The target was a DUF4939 domain-containing protein from elapid snakes, possibly just one domain of it: IKGMGKKGGSSRPGAPVGAIARRRRTPKVPPLEVKYGGDPKELGFFLAQVWNHMEEYGEDFSSEAAKVRCVTRALEGTAAKWMVTLHNDNDPLLMNYDLFMTRLQGWIE

Its site was a mostly helical stretch, hydrophobic at one end and acidic at the other. The binder was an antibody Fv, numbered sequentially along each chain, which began as: VH: QVQLVQSGAEVKKPGASVKVSCKAFGYTFTSYLLHWVRQAPGQGLEWVGWIRPRSGRTNYAQKFQGRVTMTRDTSISTAYMELSRLRSDDTAVYYCARLGPDHTYFAIWGQGTMVTVSS VL: DIQMTQSPSSVSASVGDRVTIACRASESIFPLLNWYQQRPGKAPQLLIYAGSKLQSGVPSRFSGSGSGTDFTLTINSLQPEDFATYYCQQGKRAPRTFGGGTKLEIK

Modelled complex:
């Protein structure tokens, strides 16, 4: 792994070069081990699995959008169809994990 | 073989500190939170907190906030729990533990470290 | 925080008996309830996760059931090696909380 591939060193006068150049490549987060198809009776279990996964790995995601993608990759059936509508509309929920999870719960309930 | 191996028993006086170690084997240490759970003699299990080995970030139960410090050394796959200003009611077996793959249950436990606090 | 209430605190039974231990959560956690067995001087060991699923290697005389907030652990045909303390634990979110334990004593 090359932490030196980032333009570092002397990119700006007056800024500490080490502080800018010390950004690390984020580790790969394993996928969720559960899928969710949209059955309201299974929602609580799915949400708990997501919350436990985020407790374990939340700091390792590179962005809020990456957290949302982790969840959307686990959606199937009618839940996946809902997610496709967000994508088609370029919905800002795809960039905000907390709001995305709130909306997912609200959509199913 | 996945296992957690802890340091040996400690005897301390009130007001002192203790530091317990937990060495991980057989899995990628930085891929799982490491939890600490204690058990006073004849009592139940009490969650103390966790450390994320990759970042060093911690989450402590409110009861222990201000007295517990969890650290790690990723180069030797070892986590540490230090408890300060010890009282007699801190006498307990201290376990490190790791969750299972779905992160909902404690699958791997260390053997426990008895910490005795007595005058 | 999710509070876990376990009953009874102790039970005395004979080999061959059926024993039932109850656990109640302060909010719905179904199915994320785990059961552990702790033998004297040993670390706890997982018996049952997700309310009713047996961990590999656990004898079939152990079973778990429950819904919402109320869960039970049942031991059918109690054996001498089942002398231990049993703990429930919620797996829904931090802080991870345990029931107070049930000490099973064999007559």
């Amino acid at each position: 792994i090359k932490g030196m591939g980032k333009k570092g060193g002397s990119s700006r006068p007056g800024a500490p070069v080490g502080a800018i150049a010390r950004r690390r490549r984020t580790p790969k987060v394993p996928p969720l081990e559960v899928k969710y198809g949209g059955d309201p009776k299974e929602l609580g279990f799915f949400l708990a699995q997501v919350w436990n996964h985020m407790e374990e790995y939340g700091e390792d995601f590179s962005s809020e959008a990456a957290k949302v993608r982790c969840v959307t990759r686990a959606l199937e059936g009618t839940a996946a169809k809902w997610m496709v509508t967000l994508h088609n509309d370029n919905d800002p929920l795809l960039m905000n994990y907390d709001l995305f999870m709130t909306r997912l719960q609200g959509w199913i309930e | 073989q996945v296992q957690l191996v802890q340091s040996g028993a400690e005897v301390k006086k009130p007001g002192a500190s203790v530091k317990v170690s937990c060495k991980a084997f057989g899995y990628t240490f930085t891929s799982y939170l490491l939890h600490w759970v204690r058990q006073a003699p004849g009592q139940g299990l009490e969650w103390v907190g966790w450390i994320r080995p990759r970042s060093g970030r911690t989450n402590y139960a409110q009861k222990f906030q201000g007295r517990v410090t969890m650290t790690r050394d990723t180069s030797i796959s070892t986590a540490y729990m230090e408890l300060s200003r010890l009282r007699s009611d801190d006498t307990a077996v201290y376990y490190c533990a790791r969750l299972g793959p779905d992160h909902t249950y404690f699958a791997i436990w260390g053997q426990g470290t008895m910490v005795t606090v007595s005058s | 925080d999710i509070q876990m209430t376990q009953s009874p605190s102790s039970v005395s039974a004979s080999v061959g008996d059926r024993v039932t231990i109850a656990c109640r959560a302060s909010e719905s956690i179904f199915p994320l309830l785990n059961w552990y067995q702790q033998r004297p001087g040993k670390a706890p060991q997982l018996l049952i996760y997700a309310g009713s699923k047996l961990q590999s290697g656990v004898p079939s005389r152990f079973s778990g059931s429950g819904s919402g907030t109320d869960f039970t652990l049942t031991i059918n045909s109690l054996q001498p090696e089942d002398f231990a303390t049993y703990y429930c634990q919620q797996g829904k979110r931090a802080p991870r909380t345990f029931g107070g334990g049930t000490k099973l004593e064999i007559k």

Initially, the heavy chain faced target Glu55, Glu56, Tyr57 and Glu59, while the light chain reached Phe45, Ala48, Asn52 and Glu55. All structures and outcomes came from computation, not experiment.

## Design 1: heavy 31

Heavy Ser31Trp replaced a CDR-H1 serine that grazed target Glu56 and Tyr57. Through this substitution, predicted affinity fell. No reliable pose emerged, but tryptophan may have been too bulky here.

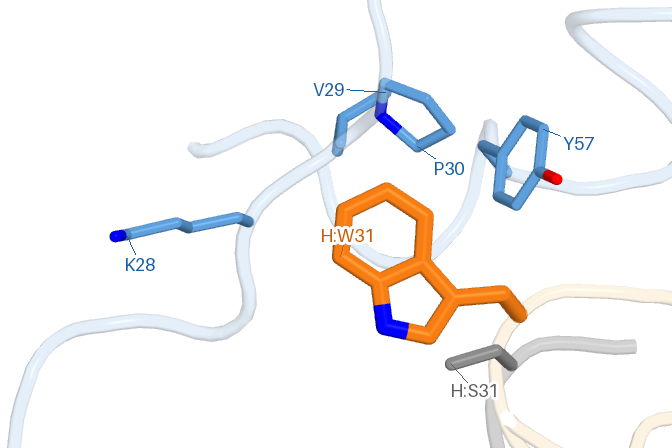
Heavy Ser31Trp with target Pro30 and Tyr57, the old side chain in gray, the new in orange and target residues in blue. The close-ups each come from a single predicted structure, whose polar contacts are dashed; some don't hold up in repeat predictions, and the text doesn't count them.

## Design 2: heavy 33

Heavy Leu33Asp changed a CDR-H1 leucine that rested against target Glu55 and Glu56, its backbone hydrogen-bonding to Glu56. The variant was predicted to bind far worse. Its placement was uncertain, but aspartate plausibly sacrificed packing and repelled both glutamates.

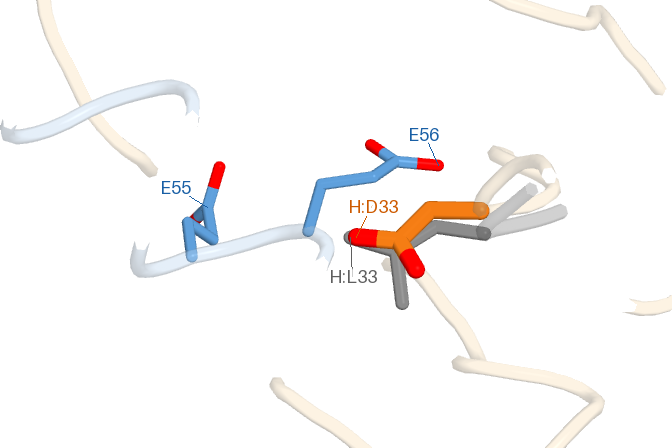
Heavy Leu33Asp overlaid on the earlier pose, with target Glu55 and Glu56.

## Design 3: heavy 102, light 92

Heavy Asp102Ser altered a CDR-H3 residue skimming target Gln49 and Asn52, and light Lys92Glu a CDR-L3 residue whose backbone hydrogen-bonded to Asn52. With both in place, predicted binding fell sharply, without a dependable pose. Reversing a positive charge may have suited this acidic site poorly, though neither substitution was isolated.

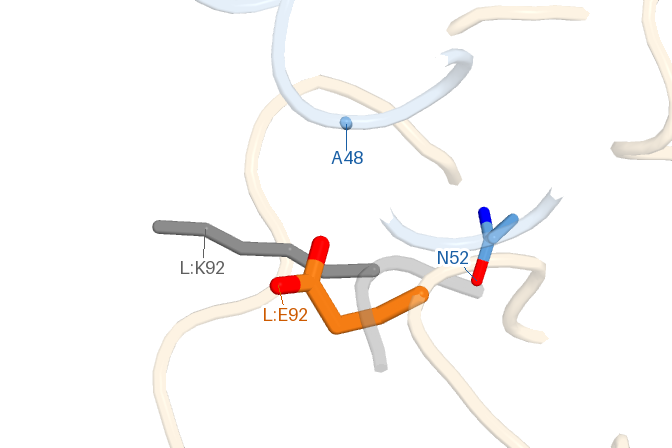
Light Lys92Glu with target Ala48 and Asn52.

## Design 4: heavy 103

Heavy His103Arg replaced a CDR-H3 ring lying against target Glu56 and Tyr57. It amounted to a downgrade in predicted binding. The new contacts were unresolved; perhaps the broad guanidinium group fitted badly despite its complementary charge.

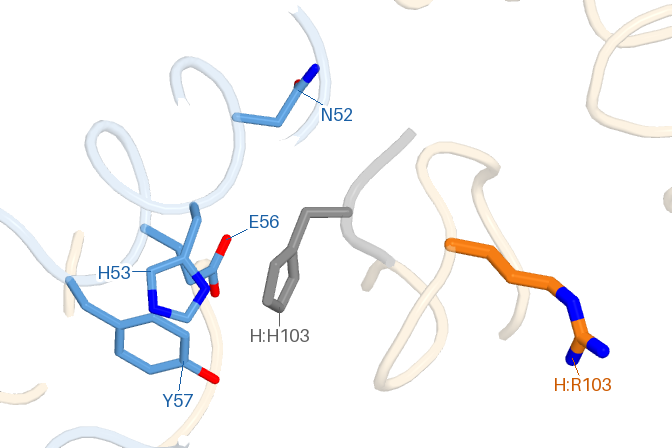
Heavy His103Arg overlaid on the earlier pose, with target Glu56 and Tyr57.

## Design 5: heavy 31 and 33

Heavy Ser31Gln and Leu33Gln changed the serine bordering target Glu56 and Tyr57 and the leucine against Glu55 and Glu56. This form performed far worse in prediction than the current lead, still the starting antibody. No pose was trustworthy, but losing leucine's packing would be consistent with design 2.

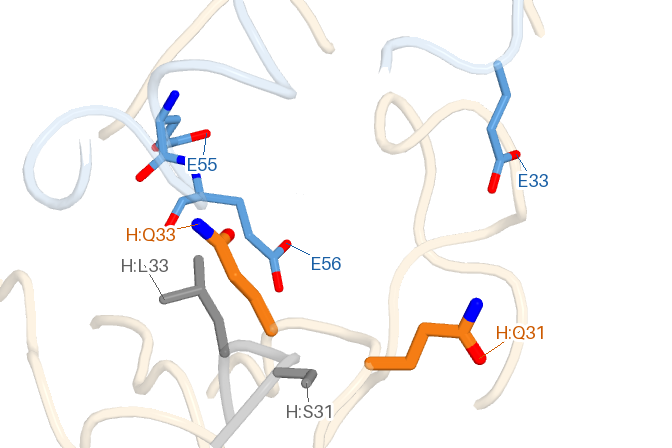
Heavy Leu33Gln and Ser31Gln with target Glu33, Glu55 and Glu56.

## Design 6: heavy 32

Heavy Tyr32Arg replaced a CDR-H1 tyrosine that scarcely reached target Glu56. Through this one change, predicted affinity rose greatly, and the design became the current lead. Arginine packed against Glu56 and Tyr57 and formed a salt bridge with Glu56, so its reach and polar tip probably put an underused position to work.

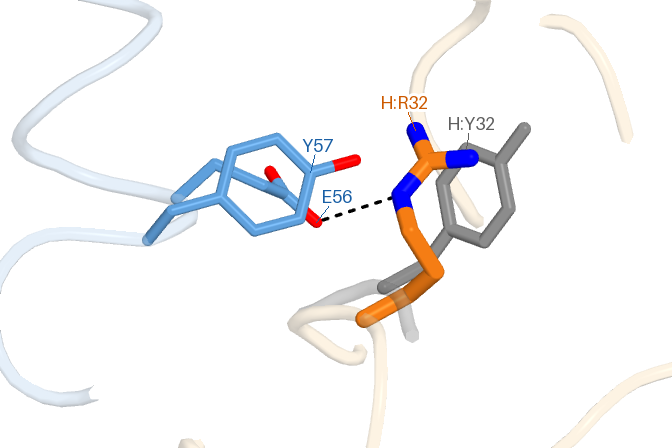
Heavy Tyr32Arg with target Glu56 and Tyr57.

## Design 7: heavy 32 and 52, light 32

Heavy Arg32Tyr reverted that arginine. Heavy Arg52Asn shortened a CDR-H2 residue that paired with target Glu59 and hydrogen-bonded to the Glu55 and Glu56 backbone, while light Leu32Phe enlarged a CDR-L1 contact with Phe45. The variant was expected to bind far worse and could not be placed reliably. Removing both salt-bridging arginines was a likely cause.

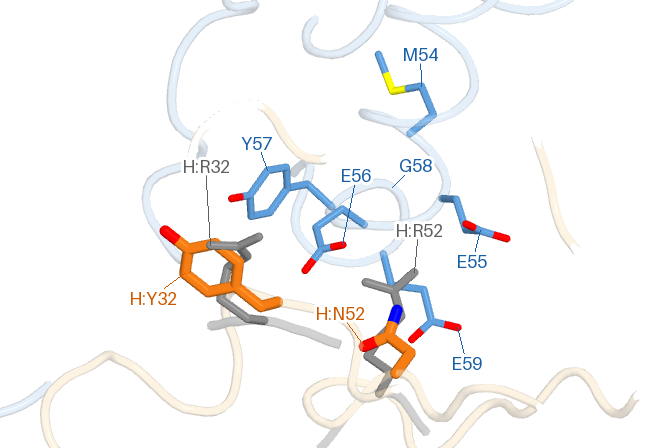
Heavy Arg52Asn and Arg32Tyr overlaid on the earlier pose, with target Glu55, Glu56, Tyr57 and Glu59.

## Design 8: heavy 32 and 103

Heavy Arg32Tyr again removed a partner of target Glu56, while heavy His103Lys replaced a histidine now touching Asn52, His53, Glu56 and Tyr57. With these in place, modelled binding dropped steeply, leaving no clear pose. Undoing design 6 could have been enough to explain it.

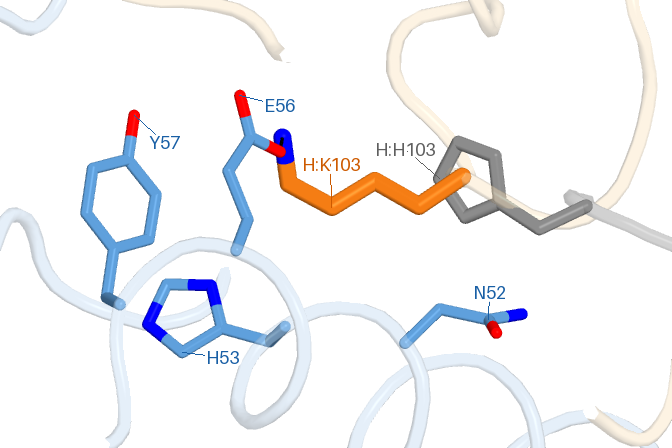
Heavy His103Lys with target Asn52, His53, Glu56 and Tyr57.

## Design 9: heavy 50 and 101, light 96

Heavy Trp50Lys, heavy Pro101Lys and light Arg96Ser came together. The tryptophan had packed against and hydrogen-bonded to target Glu55, the proline had touched Glu33, and the arginine had bonded to Asn52 and salt-bridged Glu55. The trio was a major downgrade in predicted binding. The geometry was uncertain, but added lysines apparently could not replace specific contacts around Glu55.

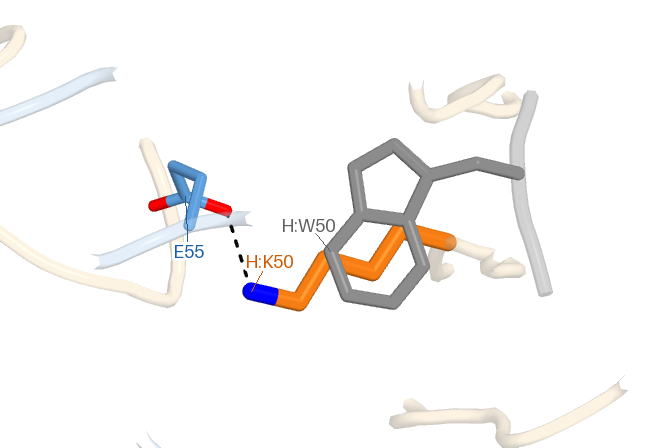
Heavy Trp50Lys with target Glu55.

## Design 10: heavy 103, light 31

Heavy His103Lys revisited the histidine against target Asn52, His53, Glu56 and Tyr57, and light Pro31Ser replaced a CDR-L1 proline against Phe45. This form outperformed the current lead in prediction and succeeded it. Lysine kept that packing and hydrogen-bonded to His53, heavy Arg32 gained a hydrogen bond to Tyr57, and serine only brushed Phe45. The added bonds may have helped, though neither substitution was tested alone.

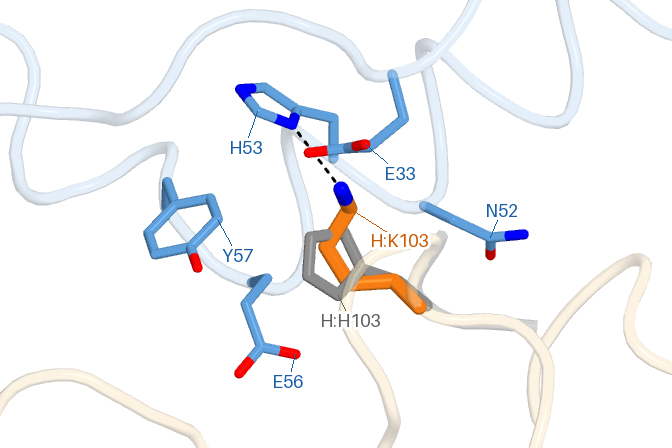
Heavy His103Lys with target Asn52, His53, Glu56 and Tyr57.

## Design 11: heavy 32 and 103

Heavy Arg32His and Lys103Pro replaced residues that both leaned on target Glu56 and Tyr57. Through these changes predicted affinity held about steady, and the current lead stayed. Histidine hydrogen-bonded to Glu56 and touched Tyr57, while proline met Asn52 and Glu56. New contacts from heavy Asp102 and Thr104 may have offset the lost salt bridge.

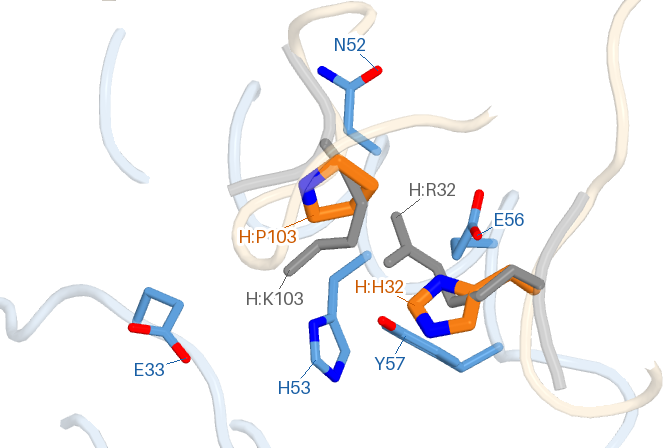
Heavy Lys103Pro and Arg32His with target Asn52, Glu56 and Tyr57.

## Design 12: heavy 105, light 30 and 94

Heavy Tyr105Glu changed a residue without lasting target contact, light Phe30Tyr a CDR-L1 ring on target Gly44 and Phe45, and light Ala94Ser a CDR-L3 residue grazing Trp51 and Glu55. The variant was predicted to bind better and became the current lead.

Tyrosine extended the packing to Ala48 and serine's hydroxyl hydrogen-bonded to Glu55, while the new glutamate stayed uninvolved. These gains perhaps outweighed heavy Lys103 losing its bond to target His53 and heavy Asp102 approaching the like-charged target Glu33.

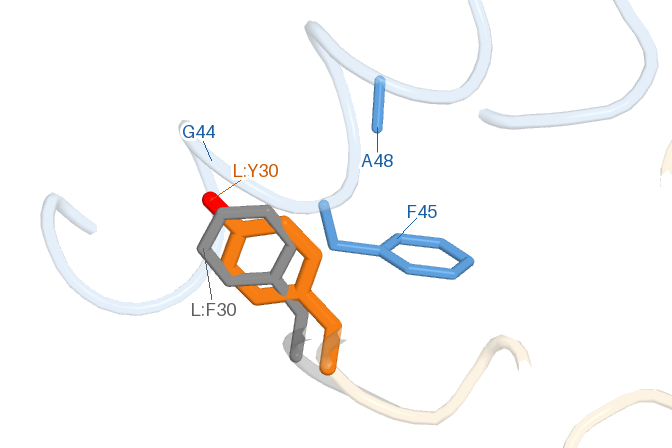
Light Phe30Tyr with target Gly44, Phe45 and Ala48.

## Design 13: heavy 33 and 59, light 92

Heavy Leu33Tyr, heavy Asn59Gln and light Lys92Tyr changed residues that respectively packed against target Glu55 and Glu56, skimmed Glu55, and made a backbone bond to Asn52. With all three in place, predicted binding fell sharply.

Heavy Tyr33 hydrogen-bonded to Glu56, heavy Gln59 touched Glu55, and light Tyr92 engaged Leu47, Ala48 and Trp51. However, the pose shifted, and heavy Arg32 lost its packing and salt bridge while heavy Arg52 paired with Glu56. Larger side chains may have displaced a more favorable arrangement.

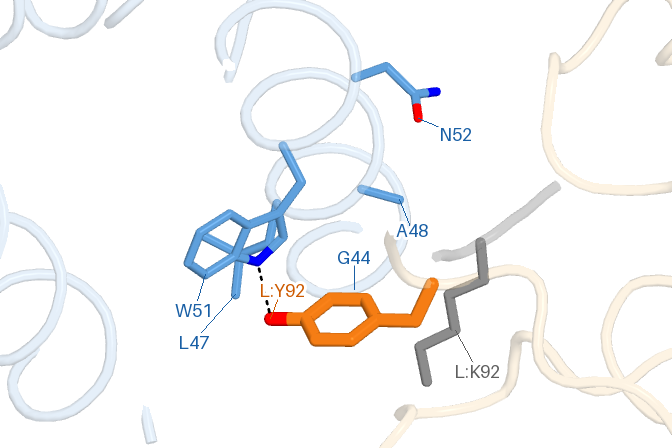
Light Lys92Tyr with target Leu47, Ala48 and Trp51.

## Design 14: heavy 55 and 103

Heavy Ser55Thr altered a CDR-H2 hydrogen-bond partner of target Glu59, and heavy Lys103Gln the lysine against Asn52, His53, Glu56 and Tyr57. The pair was roughly neutral for predicted binding and was not kept. Threonine preserved the bond and glutamine all the packing except His53, suggesting that lysine's charge was dispensable.

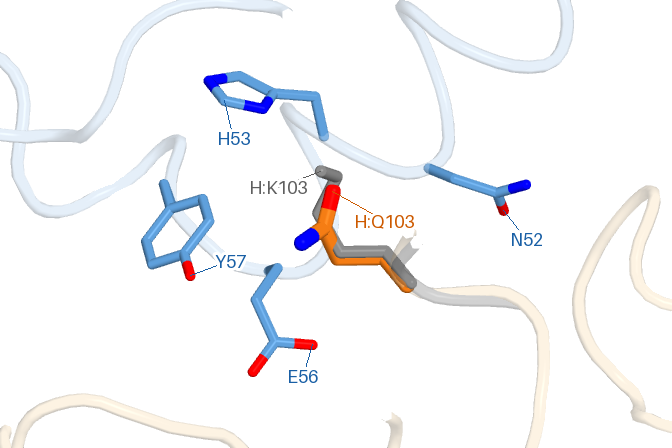
Heavy Lys103Gln with target Asn52, His53, Glu56 and Tyr57.

## Design 15: heavy 99 and 101, light 96

Heavy Leu99Ile and Pro101Val changed marginal contacts with target Glu56 and Glu33 respectively, while light Arg96Tyr replaced the CDR-L3 arginine holding Asn52 and Glu55. This form fared far worse in prediction than the current lead, with no convincing pose. As in design 9, the lost Glu55 salt bridge was a plausible but unisolated cause.

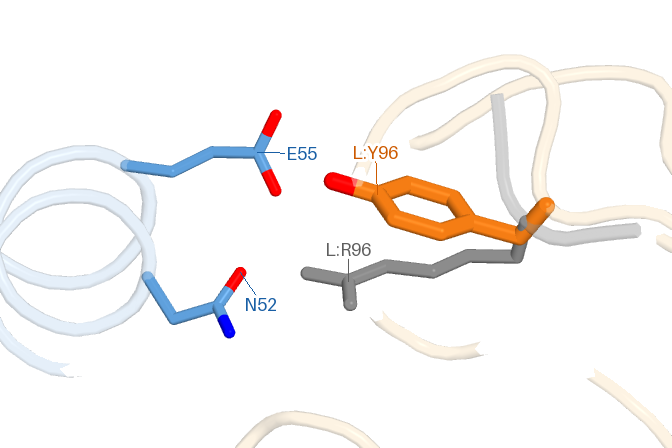
Light Arg96Tyr overlaid on the earlier pose, with target Asn52 and Glu55.

## What the predictions favored

Design 12 was best overall, with predicted binding far above the start. It carried heavy Tyr32Arg, His103Lys and Tyr105Glu, plus light Phe30Tyr, Pro31Ser and Ala94Ser: VH: QVQLVQSGAEVKKPGASVKVSCKAFGYTFTSRLLHWVRQAPGQGLEWVGWIRPRSGRTNYAQKFQGRVTMTRDTSISTAYMELSRLRSDDTAVYYCARLGPDKTEFAIWGQGTMVTVSS VL: DIQMTQSPSSVSASVGDRVTIACRASESIYSLLNWYQQRPGKAPQLLIYAGSKLQSGVPSRFSGSGSGTDFTLTINSLQPEDFATYYCQQGKRSPRTFGGGTKLEIK

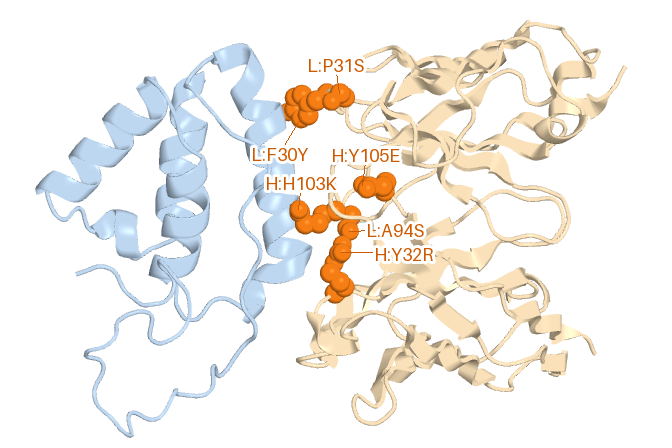
The whole final complex, with the target pale blue, the binder pale orange and substituted side chains as orange spheres.

The predictions favored well-placed positive charges and hydrogen-bond donors along the target's acidic stretch. Heavy Arg32 against Glu56 was the clearest gain. Heavy Arg52, Ser55 and Arg57 served Glu59, while heavy Trp50 and light Ser94 and Arg96 served Glu55. Packing came from leucine at heavy 33 and, against target Phe45, from an aromatic at light 30 and leucine at light 32. Heavy 103 accepted lysine, glutamine or proline alongside other substitutions.

The predictions disfavored arginine at heavy 103, tryptophan at heavy 31 and especially aspartate at heavy 33. Every design replacing heavy Leu33, Trp50 or Arg52, or light Lys92 or Arg96, also fared far worse, although most of that evidence came from combined substitutions.